The target was an HTH hxlR-type domain-containing protein from the TACK group.

Target sequence: MIDLSSKLRFLFGKGVIETIFYIAEFKKAGYYELYRQGFVVSRQAFSGILKVLEENGIAERKLIENRPPRVEYSLTGKGKEIAASLKHLNGIV

Starting nanobody, numbered sequentially along the chain: QVQLVETGGGLVQPGGSLRLSCTASGFTVSDNVMTWYRQAPGKQRELVAVIGIIGGATNYTDSVRGRFTISRDNTKNMVYLQMNSLKPEDTAVYYCNVFLGNSWGQGTQVTVSS

Folding the sequences together gives this model.
Amino acid sequence: MIDLSSKLRFLFGKGVIETIFYIAEFKKAGYYELYRQGFVVSRQAFSGILKVLEENGIAERKLIENRPPRVEYSLTGKGKEIAASLKHLNGIV
Amino acid sequence: QVQLVETGGGLVQPGGSLRLSCTASGFTVSDNVMTWYRQAPGKQRELVAVIGIIGGATNYTDSVRGRFTISRDNTKNMVYLQMNSLKPEDTAVYYCNVFLGNSWGQGTQVTVSS
């Protein structure tokens, strides 16, 4: 019997894989840049995705002290491993 | 049925320009994150440019930023790639698709050679 973790189930939620792949592809991305892709229409739901990715060590958030200040997201080492595994899985399904 | 038809490729000298077109059917371009990819011989297909759903937000890989412009015409259900200041390393077959899409057209060949 396989009991899927809540983290694994989260990865297949709406917009989550797309967000991970986008950040992996562009190496870093701002909050508004990611939201405007439209992977998830609700801003609240999209902010929740980023929060969970950060809390689970998949993405990291960095404050860029430019004018105006902005945050950037990038994948952690764990996040890059997850993206690579999802890309591999996507190629065989 | 999802179909994507790429046109506008050709042979051009370095520094030249080309405009690629993508005609989409079986889905609505404005409801999807649309992407141009390219594939050089012996290489993996790589993302080049993306245009998002909300406000038409665009992004580009560093190798083409400032030279290529992605756009769309929602009334014609088409996506475009304006390619300026072309370099030999831009030589590839160019494909449009939805982001992470699995349905591919034949692509359009771009060859940049002196």
């Amino acid at each position: 019997m396989i009991d899927l973790s809540s983290k694994l189930r989260f990865l297949f939620g709406k917009g989550v894989i797309e967000t991970i792949f986008y950040i992996a592809e562009f190496k870093k991305a701002g909050y508004y840049e990611l939201y405007r892709q439209g992977f998830v229409v609700s801003r609240q739901a999209f902010s929740g995705i980023l929060k969970v990715l950060e809390e689970n060590g998949i993405a990291e958030r960095k404050l860029i002290e430019n004018r105006p200040p902005r945050v950037e997201y990038s994948l952690t080492g764990k996040g890059k491993e997850i993206a690579a595994s999802l890309k591999h899985l996507n190629g065989i399904v | 049925q999802v179909q994507l038809v790429e046109t506008g490729g050709g042979l051009v000298q370095p520094g030249g320009s080309l405009r690629l077109s993508c005609t989409a059917s079986g889905f609505t371009v404005s409801d999807n994150v649309m992407t141009w990819y390219r594939q050089a011989p012996g290489k993996q297909r790589e993302l080049v440019a993306v245009i998002g759903i909300i406000g038409g937000a665009t992004n580009y890989t560093d190798s083409v930023r400032g030279r290529f412009t992605i756009s769309r015409d929602n009334t014609k259900n088409m996506v475009y790639l304006q390619m300026n200041s072309l370099k030999p390393e831009d030589t590839a077959v160019y494909y449009c698709n939805v982001f992470l899409g699995n349905s591919w057209g034949q692509g359009t060949q771009v060859t940049v050679s002196s």

No experiment stands behind the structures or binding outcomes here; all are predictions.

The first design carried F99V in the binder's CDR3, and its predicted affinity stood far below that of the starting nanobody, which remained the incumbent. Phe99 had rested against the target's Glu18, Phe21, Tyr22 and Phe39. With valine there was no reliable pose, suggesting that a short, branched side chain could not cover this largely aromatic patch.

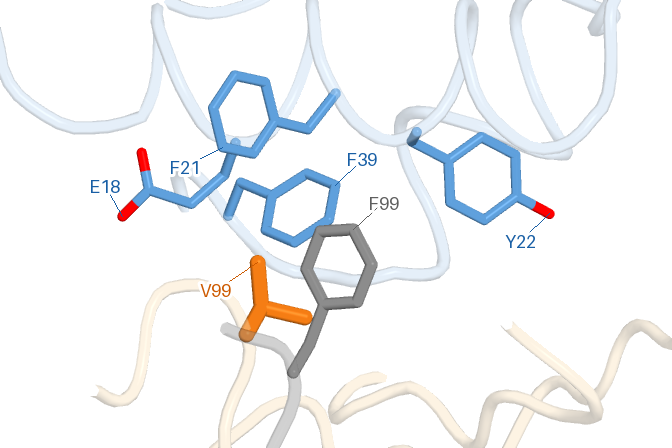
F99V, with the old side chain in gray, the new one in orange, and target Glu18, Phe21, Tyr22 and Phe39 in blue. Dashes in these pictures mark polar contacts in a single prediction; only those that persist from model to model count as bonds in the text.

After F99A, the binder showed a large predicted loss in affinity relative to the incumbent. Alanine left only a methyl group in place of the ring, and again the complex could not be modelled with confidence.

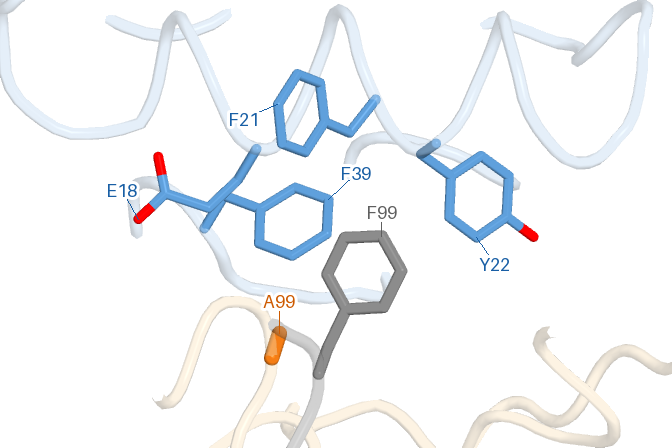
F99A beside target Glu18, Phe21, Tyr22 and Phe39.

With F99L in place, the binder was predicted to underperform the incumbent. Leucine still reached the target's Glu18 and Phe39 but lost Phe21 and Tyr22. The drop was smaller than with valine or alanine, consistent with a patch that rewarded side-chain size and reach.

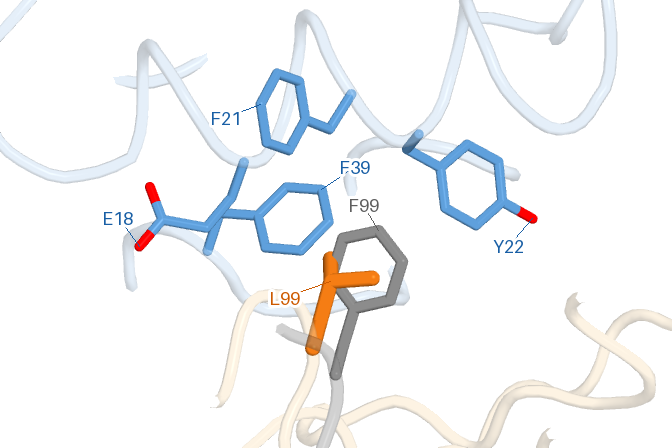
F99L with target Glu18, Phe21, Tyr22 and Phe39.

Together, G55H, A57N and F99L pushed predicted binding sharply downward. In the incumbent's CDR2, the Gly55 backbone had hydrogen-bonded to target Arg36, and Ala57 had leaned on the same residue. No dependable pose emerged. F99L alone had cost less, so the CDR2 swaps probably added to the damage, though their shares could not be separated.

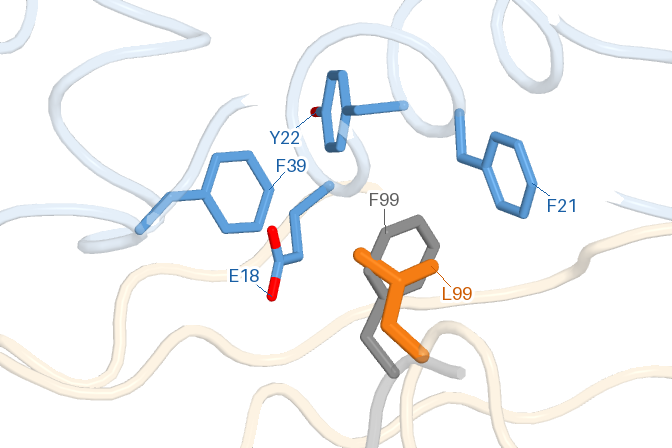
The F99L swap of this design, with target Glu18, Phe21, Tyr22 and Phe39.

In the G55H variant, the modelled bond with the target was weaker than in the incumbent. The backbone hydrogen bond to target Arg36 disappeared, and histidine found no lasting contact in exchange. Glycine allows backbone angles that other residues resist, and the loop may have depended on that freedom.

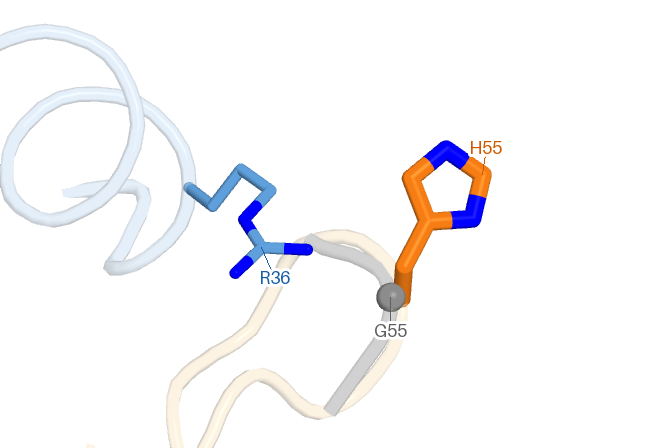
G55H near target Arg36.

Next came N59R in CDR2; relative to the incumbent, predicted binding improved. Asn59 had hydrogen-bonded to the target's Tyr22 and Glu33 and touched Phe26. Arginine lay against all three, formed a salt bridge with Glu33, and hydrogen-bonded to the target backbone at Phe26 and Lys28. Its long stem and positive tip seemed well suited to aromatic rings flanked by an acid and free backbone carbonyls. This design became the incumbent.

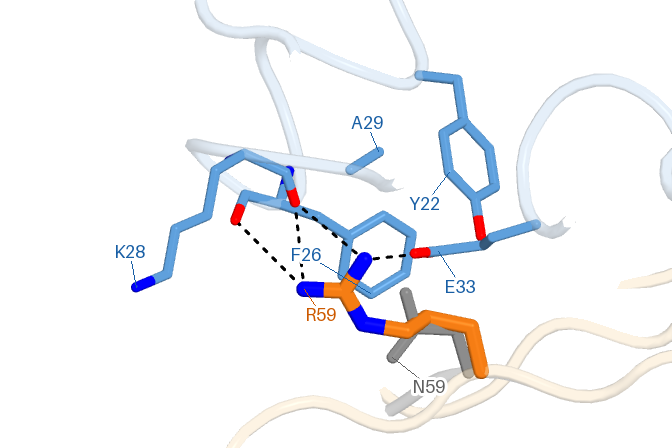
N59R among target Tyr22, Phe26, Lys28, Ala29 and Glu33.

Predicted affinity after V33I, V50P and A57V stood far below that of the incumbent. The binder's Val33, in CDR1, had sat against target Gln37 and Phe39, while its Val50 met Phe26 and its Ala57 met Arg36. The variant gave no trustworthy pose. Proline could have disturbed the strand leading into the CDR2 loop, or the larger side chains could have crowded the interface, but no swap was isolated.

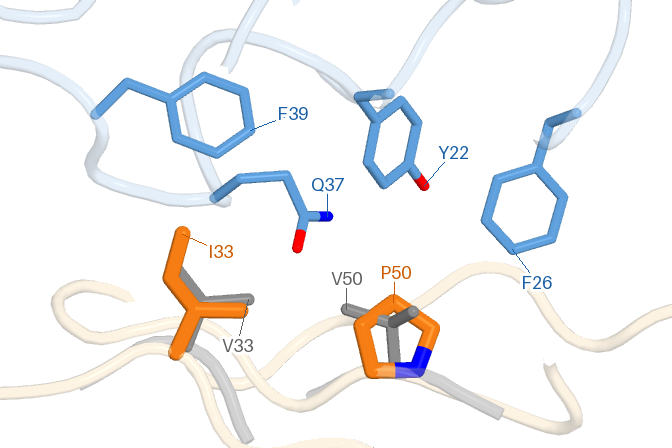
V33I and V50P with target Tyr22, Phe26, Gln37 and Phe39.

After F99L, now alongside Arg59, the binder showed a predicted loss in affinity relative to the incumbent. Leucine kept the target's Phe21 and Phe39 but gave up Glu18 and Tyr22. The binder's neighboring Leu100 gained a contact with target Ile17 and a backbone hydrogen bond to target Asn90, which evidently did not compensate. In both backgrounds, leucine covered only part of the patch and missed Tyr22.

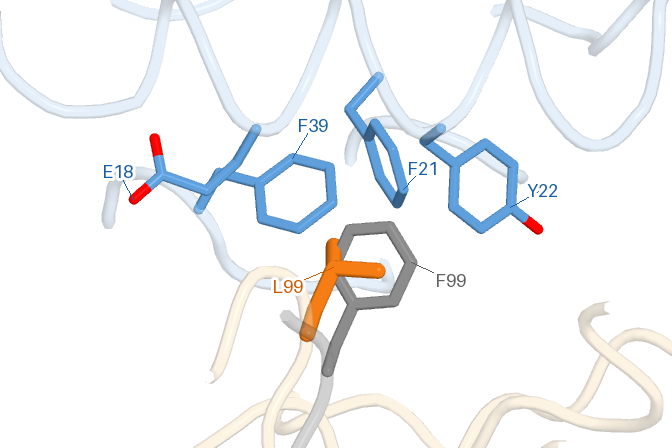
F99L in the Arg59 background, with target Glu18, Phe21, Tyr22 and Phe39.

With A57Q, F99W and L100M in place, the binder was predicted to outbind the incumbent. Gln57 retained alanine's contact with target Arg36 and extended to target Glu33. Trp99 preserved the partners of phenylalanine, added Glu25, and hydrogen-bonded to the Glu18 backbone, as an indole NH can. Met100 touched only target Phe21, whereas leucine had also touched Glu18. The gain belonged to the combination, and all three swaps passed into the new incumbent.

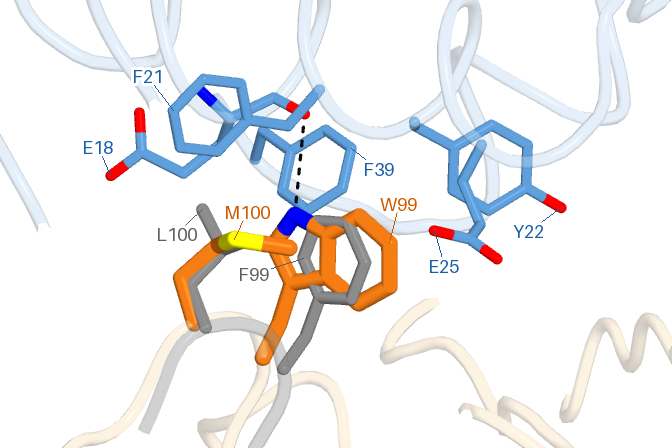
F99W and L100M with target Glu18, Phe21, Tyr22, Glu25 and Phe39.

N102Q, in CDR3, moved predicted binding downward. Asn102 had made no consistent contact with the target, while the longer glutamine hydrogen-bonded to both the side chain and the backbone of target Asn90. The contacts did not explain the loss, though they showed that extra hydrogen bonds need not mean a better design.

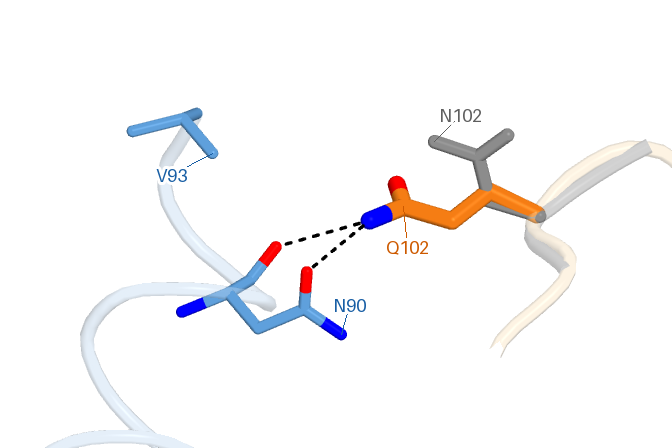
N102Q near target Asn90 and Val93.

In the W99F variant, the modelled bond with the target was about as strong as in the incumbent, which kept its place and its tryptophan. Phenylalanine lost the hydrogen bond to the target's Glu18 backbone and the contact with Glu25, but still covered Glu18, Phe21, Tyr22 and Phe39. An aromatic ring thus seemed to be the main requirement. The earlier three-swap gain may have owed more to Gln57, Met100 or both.

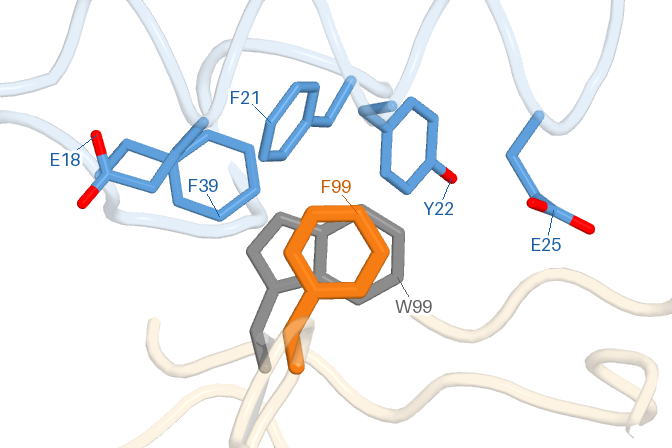
W99F beside target Glu18, Phe21, Tyr22, Glu25 and Phe39.

Then came G52M in CDR2; relative to the incumbent, predicted binding deteriorated severely. Gly52 had only grazed the target's Arg36 and Gln37, and with methionine no convincing pose was found. There was probably no room for a long side chain where the loop approached the target, so even a position with little contact could be restrictive.

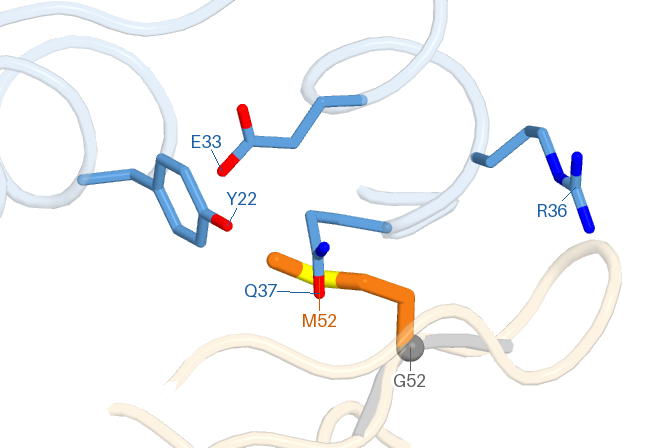
G52M laid onto the earlier design's pose, with target Tyr22, Glu33, Arg36 and Gln37.

Predicted affinity after I54E stood far below that of the incumbent. Ile54 had nestled against the target's Tyr35, Arg36 and Gly38, with backbone hydrogen bonding to Arg36. Glutamate held no stable contact, and the binder also lost the touch of its Val33 on target Gln37 and the hydrogen bond from its Gly55 to Arg36. Despite the nearby arginine, this site appeared to favor nonpolar packing over an acid, which is costly to strip of water.

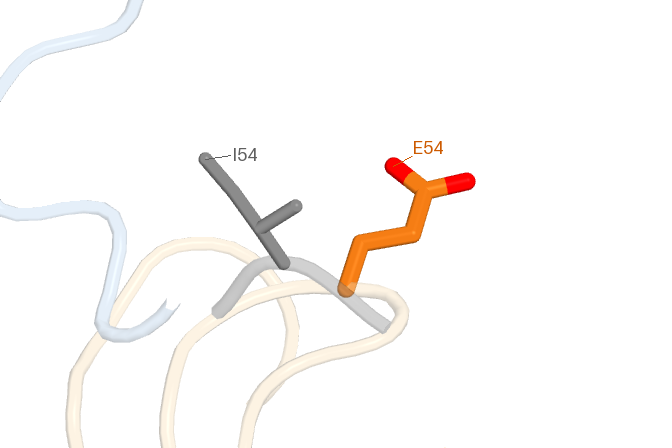
I54E, with the old binder laid onto the new pose and no target residue close enough to be drawn.

After M100I, the binder showed a predicted loss in affinity relative to the incumbent. Isoleucine kept methionine's contact with target Phe21 and added Glu18, so the contacts alone did not account for the result. Branching close to the backbone may have suited CDR3 less well than methionine's flexible chain.

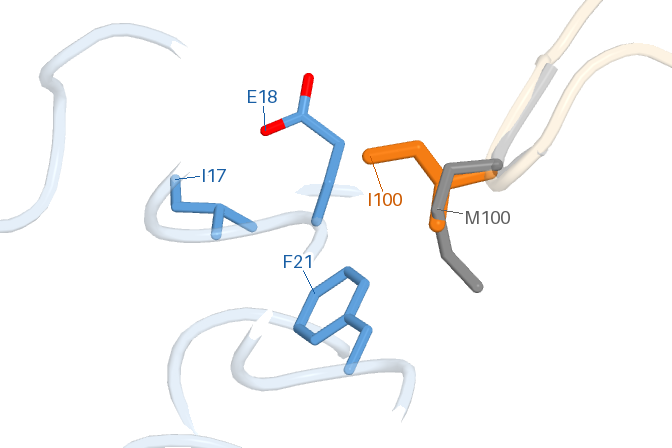
M100I with target Ile17, Glu18 and Phe21.

With I54Q, Q57R and W99V in place, the binder was predicted to underperform the incumbent by a wide margin. No credible pose remained. The swaps put a polar group where Ile54 had packed, a positive charge where Gln57 had met target Glu33 and Arg36, and a small side chain on the aromatic patch. Valine at binder position 99 had been very damaging by itself earlier, so this design said little about the other two swaps.

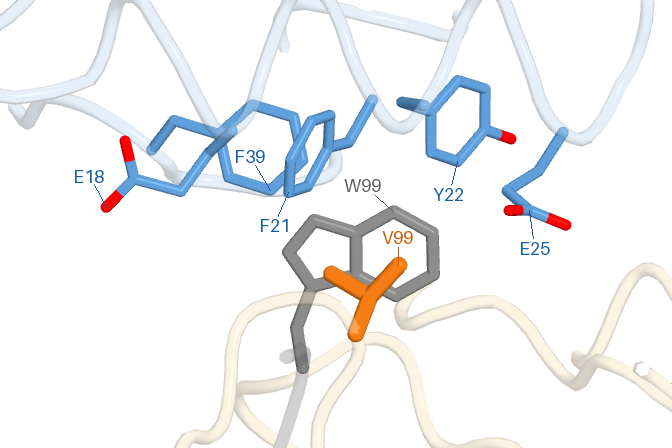
The W99V swap of this design, with target Glu18, Phe21, Tyr22, Glu25 and Phe39.

N32K, in CDR1, pushed predicted binding upward, and the design became the incumbent. Neither asparagine nor lysine made a persistent contact with the target, leaving the gain without a direct explanation. An effect on loop shape or long-range electrostatics was possible.

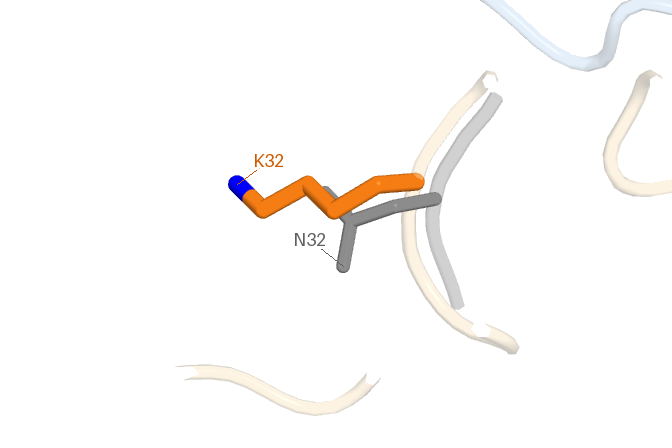
N32K, with no target residue close enough to be drawn.

That design was the best overall, carrying N32K, A57Q, N59R, F99W and L100M, and its predicted binding was far better than that of the starting nanobody.

Final sequence: QVQLVETGGGLVQPGGSLRLSCTASGFTVSDKVMTWYRQAPGKQRELVAVIGIIGGQTRYTDSVRGRFTISRDNTKNMVYLQMNSLKPEDTAVYYCNVWMGNSWGQGTQVTVSS

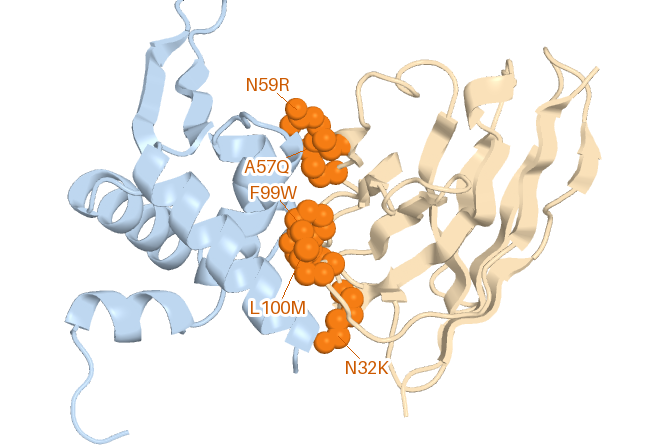
The whole final complex, with the target in pale blue, the binder in pale orange and the side chains that differ from the start as orange spheres.

In the confidently modelled final interface, the predictions favored an aromatic ring at binder position 99, either tryptophan or phenylalanine, spanning target Glu18, Phe21, Tyr22 and Phe39. They favored arginine at 59, lying on the target's Tyr22 and Phe26 and pairing with its Glu33. They also favored keeping the binder's CDR2 stretch of Gly52, Ile53, Ile54 and Gly55, which ran along target Tyr35 to Gly38, held by backbone hydrogen bonds and nonpolar packing.

Around that core, the binder's Val33 met target Gln37 and Phe39, and its framework Leu47 and CDR2 Val50 covered target Phe26, although none was tested alone. Gln57 was compatible with target Glu33 and Arg36. The predictions preferred methionine to isoleucine at binder position 100 and asparagine to glutamine at 102, both of which hydrogen-bonded to target Asn90 in the final model, and lysine to asparagine at 32, for reasons that stayed unclear. They disfavored smaller aliphatic side chains at 99, bulk in place of the glycines at 52 and 55, and an acid at 54.